# Fitting a minibinder to a bacterial phosphoglycolate phosphatase

The target, a bacterial phosphoglycolate phosphatase: MTVPYKLIVFDFDGTLADSFDFFIEATNALAARYRFRPIAEGEVESLRGLHARAMMRHLGLPGWKLPLVARAFRRLMAERHDIVLFDGVAQALRELHAHGVQLALVTSNSYTNVCRTLGPRNMALLDYCQCETSLFGKRARLRRVLRQSGVAPHQAICIGDELRDGEAARDVGMAFGAVASGYTRLSSLAGQADAVFADPADLAGQLTGVAYS

The starting minibinder, 75 residues long: MDKDFRNFDIKEFKEAYEELVEQLEDVIENTDSSDEEKEAYEELLEKIKNFLENLDTNPDEKELFDIVKEWLKLI

The predicted pose of the binder on its target:
């Protein structure tokens, strides 16, 4: 289906925002503070193939520390000012908007960071923005966006870069679209995705039905 | 037996887990959470609150292990 969706719901970090270098830097700062193993430079690409539990095992991060680390991570993220969008995101958002598709964002990241990174022109393209989502809150926020938009779940697609995004989408009845450039390697996501996107131009082309060749 | 837990700053642990309690309370009260989700969140919330009540005196490491196990299933 080349133009089936009336609503596209984006994740932010790893999906629209190129925040992986920050993730690596912050993880290593927190490894020193909370006494788990830092990520070696030669390991970075192999980490993109790991699901969350394997990542924690690799880092020697016991589960009871995760709430502490997550809290500290959010504070580091709030101080980071140089996160940028992936190349082509702004263009893709404009093309989708011009095609008449409703656009939403659901993210654990702060409203302040989202506004800084997207800028006012891109923020104006979003019909719905659910920021500050807790670790447990993604499904409820997806349902809220569906309710606000009046779009049936099967007419909506959730775009993300982690297995959790696909699980949340399935649980609320939405399609899942996987991006290649995020935290999780696309090959790990593709089996759960209804669509895969190599880059933002590919995403816009597939979701508007405009052929690229 | 996690030796690092026995030596960890109880205040910092408590602060982080109280924030987790707040997150669970929020999603339990959310009208957009499903009934099945709320039931699971409520069970986890009760375990965390019970553990925190005993944290300053006699923390039960098996209870913490069970909390972590259930928490990881829900995220």
């Amino acid at each position: 289906m080349t133009v089936p969706y009336k609503l596209i719901v984006f994740d932010f970090d790893g999906t629209l925002a190129d925040s992986f270098d920050f993730f690596i830097e912050a993880t290593n700062a927190l490894a020193a503070r909370y006494r788990f193993r830092p990520i070696a430079e030669g390991e970075v690409e192999s980490l993109r193939g790991l699901h969350a539990r394997a990542m924690m095992r690799h880092l020697g991060l016991p589960g009871w520390k995760l709430p502490l680390v997550a809290r500290a991570f959010r504070r580091l993220m709030a101080e980071r000012h140089d996160i940028v969008l992936f190349d082509g995101v702004a263009q893709a958002l404009r093309e989708l908007h011009a095609h008449g598709v409703q656009l939403a964002l659901v993210t654990s990241n702060s409203y302040t960071n989202v506004c800084r990174t997207l800028g006012p022109r891109n923020m104006a393209l979003l019909d719905y923005c659910q920021c500050e989502t807790s670790l447990f809150g993604k499904r409820a926020r997806l349902r809220r966006v569906l309710r606000q938009s009046g779009v049936a779940p099967h007419q909506a697609i959730c775009i993300g870069d982690e297995l959790r995004d696909g699980e949340a989408a399935r649980d609320v009845g939405m399609a899942f679209g996987a991006v290649a450039s995020g935290y999780t390697r696309l090959s790990s996501l593709a089996g759960q995705a209804d669509a895969v996107f190599a880059d933002p131009a590919d995403l816009a082309g597939q979701l508007t039905g405009v052929a690229y060749s | 037996m996690d030796k690092d837990f026995r030596n960890f700053d109880i205040k910092e642990f408590k602060e982080a887990y109280e924030e987790l309690v707040e997150q669970l309370e929020d999603v339990i009260e959310n009208t957009d959470s499903s009934d099945e989700e709320k039931e699971a969140y409520e069970e986890l919330l009760e375990k965390i609150k019970n553990f925190l009540e005993n944290l300053d005196t006699n923390p039960d490491e098996k209870e913490l292990f069970d909390i972590v196990k259930e928490w990881l299933k829900l995220i």

The site on the target has two hydrophobic patches, one around W64, P67 and L68, the other around L135 and F136. Target arginines border them, including R33, R71, R74, R143 and R147. The binder lays its second and fourth helices across the patches and meets the arginines with acidic side chains.

Every structure and outcome here is a computer prediction, with nothing measured in a lab. Each round edits the best design so far, the incumbent, which is replaced only when a variant ranks higher.

## The second helix and the charged rim

Round 1 tries E12I/D32E/L64A and ranks about level with the incumbent. Isoleucine at 12 gives up a salt bridge to target R33 and a hydrogen bond to target Y34. Glutamate at 32 preserves the salt bridge to target R147, and even alanine at 64 still reaches target W64.

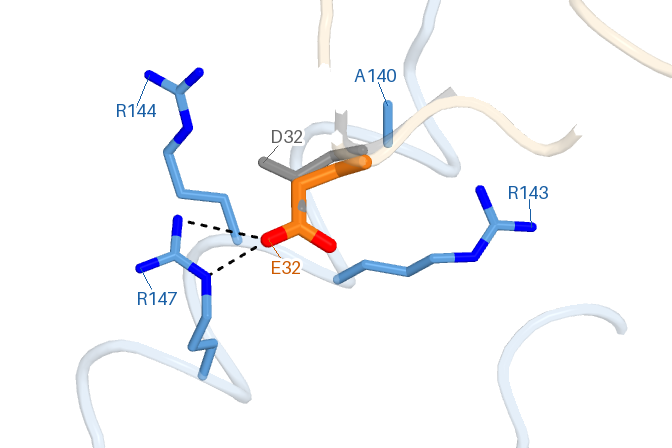
D32E beside target A140, R143, R144 and R147, with the old side chain gray, the new one orange and target residues blue. Dashes in these pictures mark polar contacts in a single prediction; the text goes by what most predictions agree on, which may be fewer bonds.

With E19D/L20V, round 2 leaves the prediction essentially unchanged. Both side chains shorten but keep their chemistry: aspartate pairs with target R71 and R74, while valine rests against target P67 and F136.

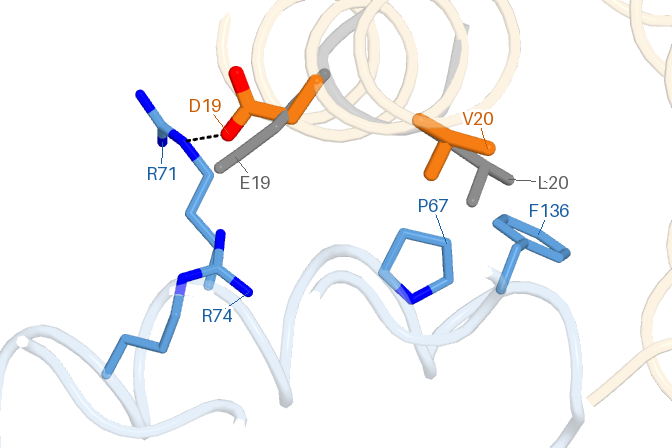
E19D/L20V with target P67, R71, R74 and F136.

Round 3, A16Y/L20F, is a far poorer predicted binder. The binder's small A16 nestles against target P67 and L68. Tyrosine loses the proline contact and hydrogen-bonds to target R33 and Y34, while binder F8 and E12 lose hold of that Y34. Phenylalanine at 20 touches target P67 and F136. Crowding is a plausible cause, from either ring.

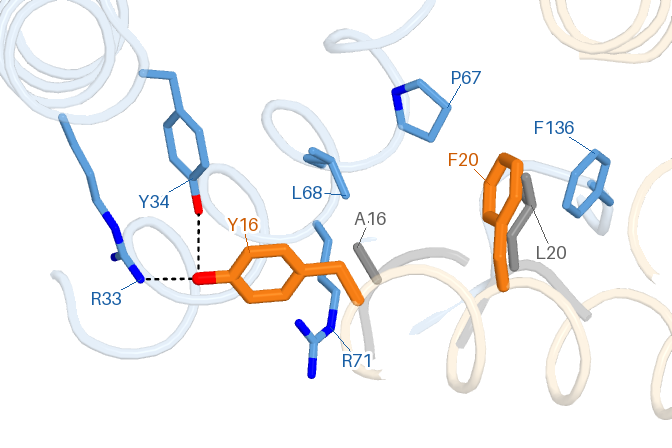
A16Y/L20F among target R33, Y34, P67, L68 and F136.

F8L/E19K comes out about even in round 4. Leucine keeps target W64 but no longer reaches Y34 or L68, and lysine abandons target R71 and R74. The salt bridge from position 19 appears dispensable.

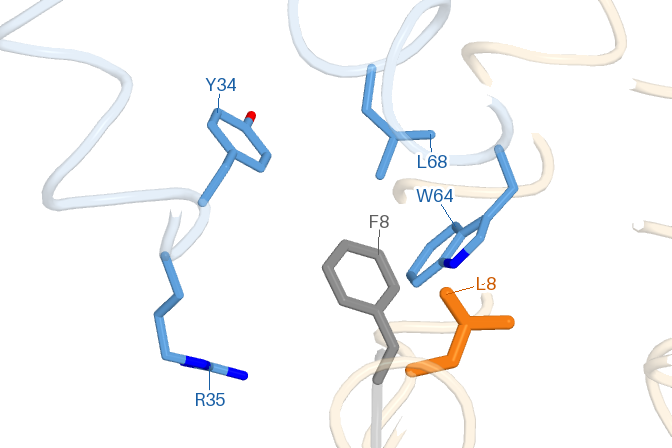
F8L near target Y34, R35, W64 and L68.

Round 5 brings E19H/S34R, and the ranking hardly moves. Histidine leans on target R71 without the bridge to R74, and the new arginine finds no lasting partner. Binder D32 loses contacts, perhaps offset by new salt bridges from binder D26 and E37.

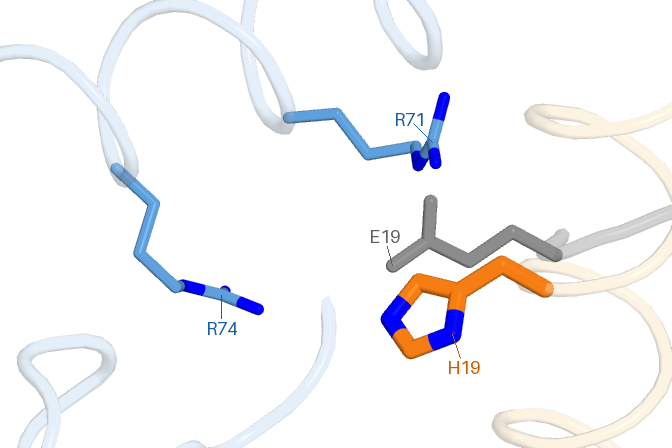
E19H beside target R71 and R74.

## Around target F136 and its neighbouring helix

In round 6, E15D/D32Y/L64M ranks lower. The shorter acid at 15 scarcely reaches target R71, and tyrosine at 32 trades the salt bridge to target R147 for packing and a hydrogen bond. Methionine still meets target W64. Losing two charge pairs may outweigh the added packing.

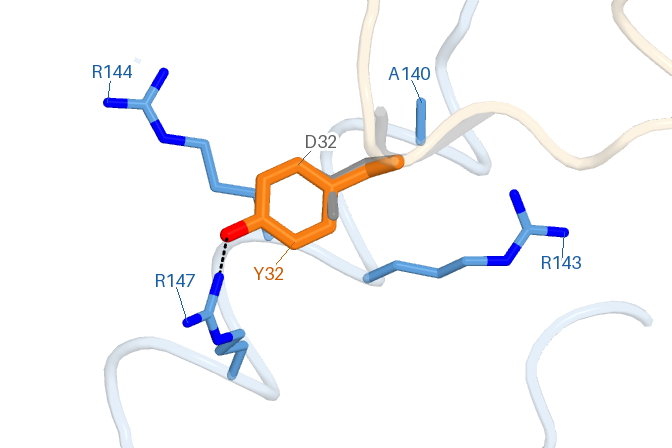
D32Y with target A140, R143, R144 and R147.

E15R/W71R, round 7, comes out far behind in the prediction. Binder W71 spans target L66, P67, L135 and F136, whereas arginine holds none of them. At 15, a salt bridge becomes a positive charge next to target R71. Both lost hydrophobic packing and repulsion probably contribute.

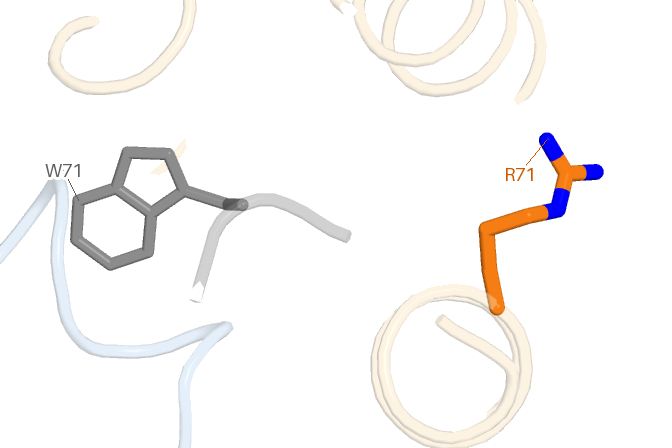
W71R, with the old binder laid onto the new pose and no target residue close enough to draw.

Round 8 combines F5H/L24E/L74M and ranks much lower. Histidine and methionine retain their respective target partners, W64 and F136. Glutamate at 24 gains a hydrogen bond to target S134 but puts a charge against the F136 ring, which binder L20 and V27 stop touching. That disturbed hydrophobic cluster is the likeliest explanation, though the edit is not tested alone.

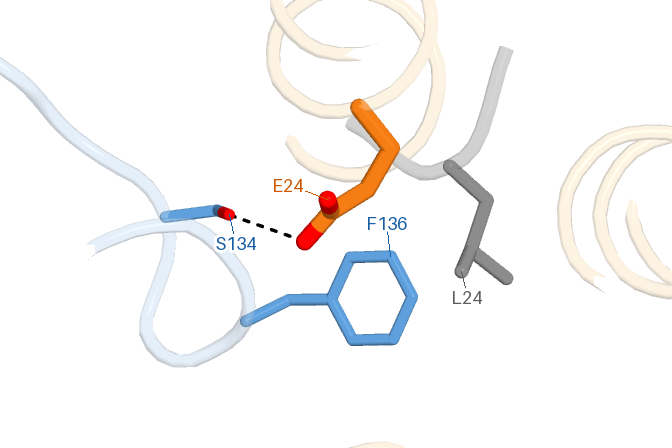
L24E next to target S134 and F136.

## The edge near target Y34

For round 9, F8L/E12Q gives a comparable predicted binder. Leucine again touches only target W64. Glutamine stays against target Y34 and L68 without glutamate's salt bridge or hydrogen bond, suggesting those polar links are optional in this setting.

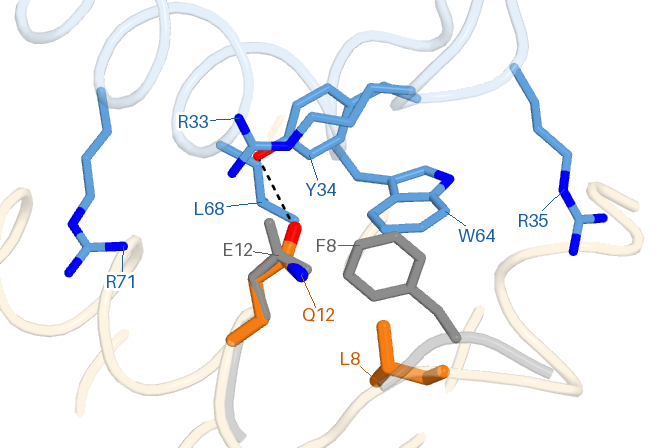
F8L/E12Q with target R33, Y34, W64 and L68.

Round 10, N7T/F8W, is a better predicted binder and becomes the incumbent. Tryptophan keeps phenylalanine's contacts with target Y34, W64 and L68 and extends to R33 and R35. Position 7 makes no stable contact before or after, so the broader ring is the probable source of the gain. Both edits carry forward.

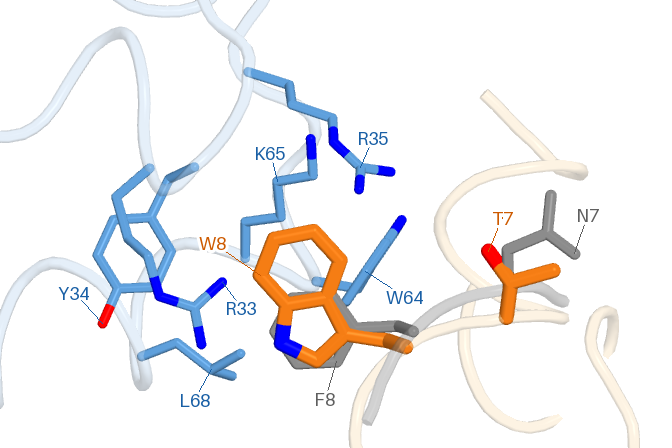
N7T/F8W among target R33, Y34, R35, W64 and L68.

E12Q/L24F falls behind in the prediction in round 11. This time glutamine only grazes target R33, Y34 and L68. Phenylalanine at 24 keeps target F136, but binder L44 loses that ring and binder W71 loses target L135. Since E12Q is tolerated in round 9, the cost may come from bulk at 24, or from glutamine behaving differently alongside binder W8.

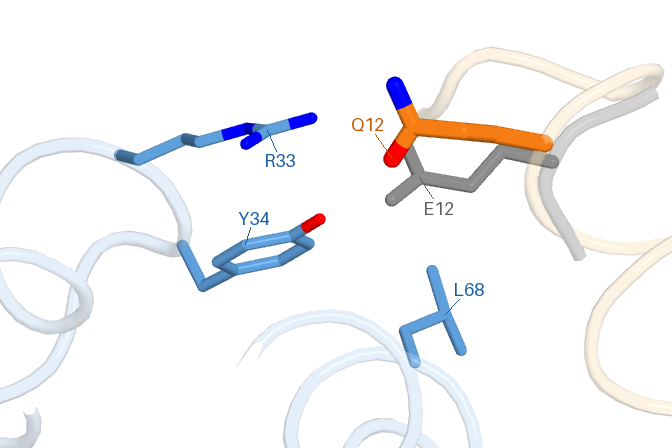
E12Q beside target R33, Y34 and L68.

Round 12 makes W8F/Q23E, which ranks lower. The restored phenylalanine touches only target W64, consistent with tryptophan's reach being useful. Glutamate at 23 may share the blame: it hydrogen-bonds to target S134 but leaves F136, as does binder V27.

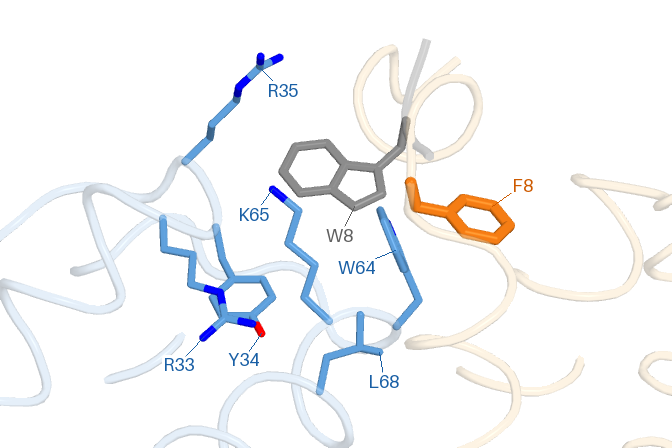
W8F with target R33, Y34, R35, W64 and L68.

## The acidic loop and the fourth helix

In round 13, N30S/T31E/W71M comes out ahead in the prediction, and all three edits join the incumbent. Where threonine has no steady partner, glutamate at 31 forms a salt bridge to target R147 alongside binder D32. Methionine at 71 keeps target L66, P67 and F136, giving up L135, while position 30 remains peripheral. The extra charge pair is an appealing explanation, but the contributions cannot be separated.

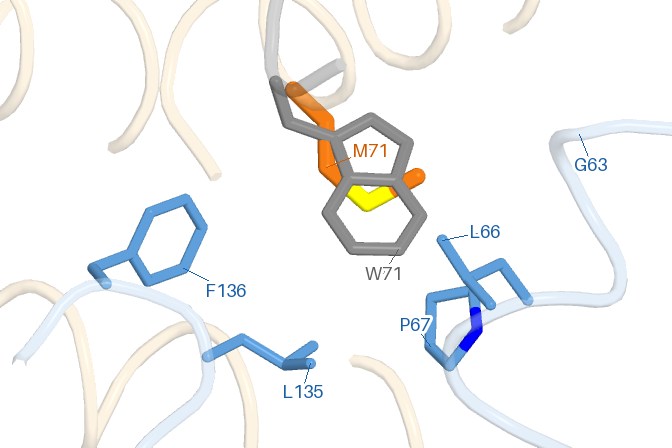
W71M among target G63, L66, P67, L135 and F136.

Round 14's E12W/L44I/L72A makes a much poorer predicted binder. Tryptophan at 12 lies against target R33, without the earlier salt bridge or the contacts to Y34 and L68. Isoleucine loses target F136, and alanine falls short of target M56. Packing thins in three places at once.

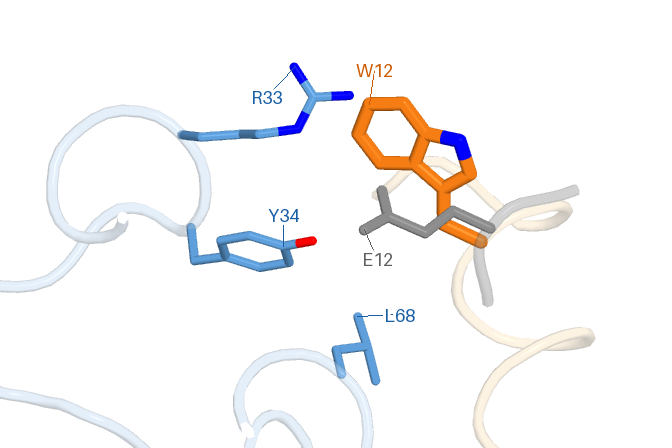
E12W near target R33, Y34 and L68.

## The middle of the site, at target P67

A16G/E19D/L20V roughly ties with the incumbent in round 15. Glycine only brushes target P67 and L68, but aspartate keeps the bridge to target R74, and valine holds target P67 and F136 as leucine does. This stretch seems to accept smaller residues.

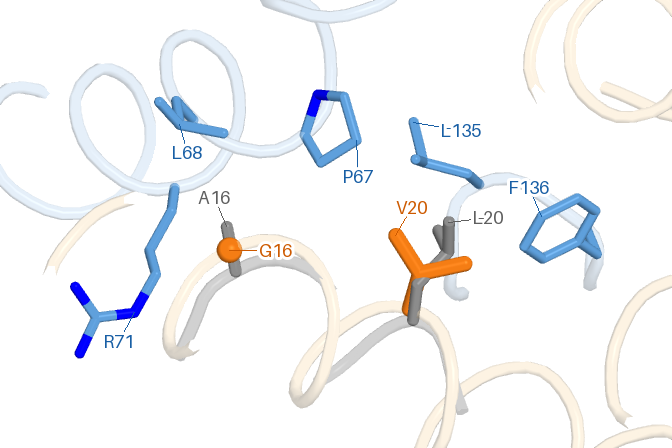
A16G/L20V with target P67, L68, R71 and F136.

Round 16 introduces L20Y/L64N and ranks far lower. Tyrosine keeps leucine's partners, target P67 and F136, so its contacts alone do not explain the drop. Asparagine loses target W64, which even alanine retains in round 1. Polarity at 64, bulk at 20 or both could be responsible.

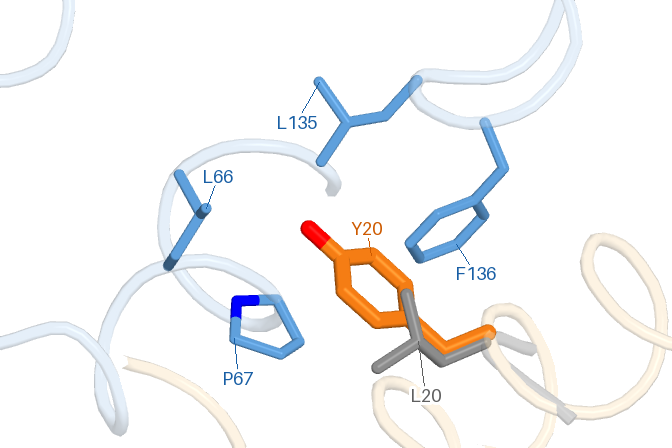
L20Y beside target L66, P67, L135 and F136.

With E15D/Y17F, round 17 comes out behind in the prediction. Aspartate again loses the salt bridge to target R71. Without its hydroxyl, the ring at 17 cannot hydrogen-bond to the backbone of target W64, and it also leaves target L68. Either small deletion could account for the result.

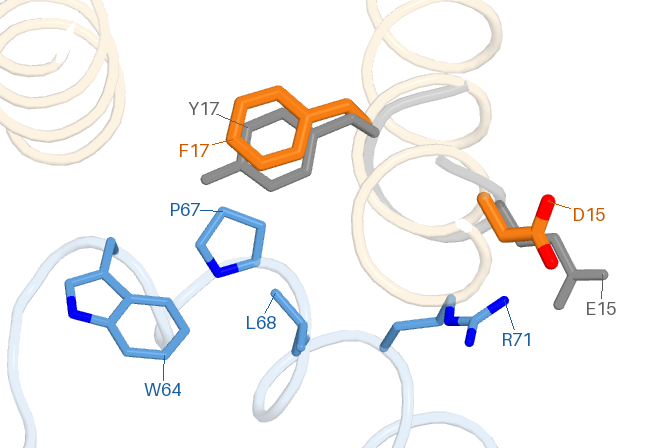
E15D/Y17F with target W64, P67, L68 and R71.

## The whole interface

The best design is the round 13 incumbent, carrying N7T/F8W/N30S/T31E/W71M. It is a far better predicted binder than the start, and its interface is modelled with confidence.

Its sequence: MDKDFRTWDIKEFKEAYEELVEQLEDVIESEDSSDEEKEAYEELLEKIKNFLENLDTNPDEKELFDIVKEMLKLI

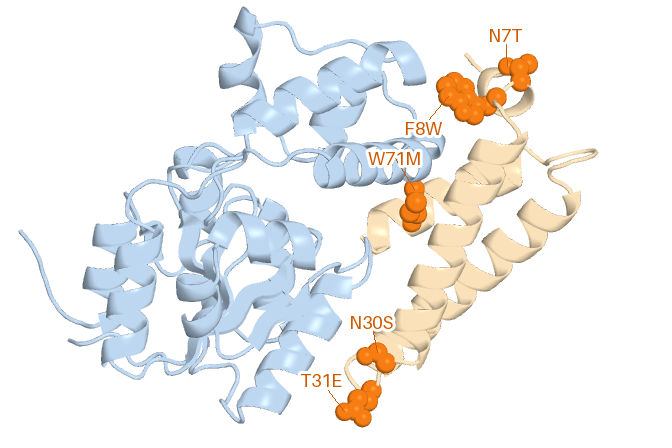
The final complex, with the target pale blue, the binder pale orange and side chains that differ from the start as orange spheres.

The predictions favor hydrophobic cover over both patches, although grouped edits make each positional preference an inference. Binder F5, W8, F13, L64 and V68 surround target W64, with tryptophan the preferred residue at 8 and binder Y17 adding a hydrogen bond to the target backbone. Binder L20, L24, V27, Y41, L44, L74 and I75 enclose target F136. Position 71 links the patches and suits a large nonpolar side chain, methionine or tryptophan.

Along the rim, the predictions favor acids that reach their arginines: glutamate at binder position 15 for target R71, and acids at 31 and 32 for target R147. Binder position 19 is forgiving, as 12 sometimes is. The binder changes to avoid are those seen in lower-ranked variants, chiefly aromatic rings at 16, 20 or 24, charge at 24 or 71, asparagine at 64, and a shortened or positive side chain at 15.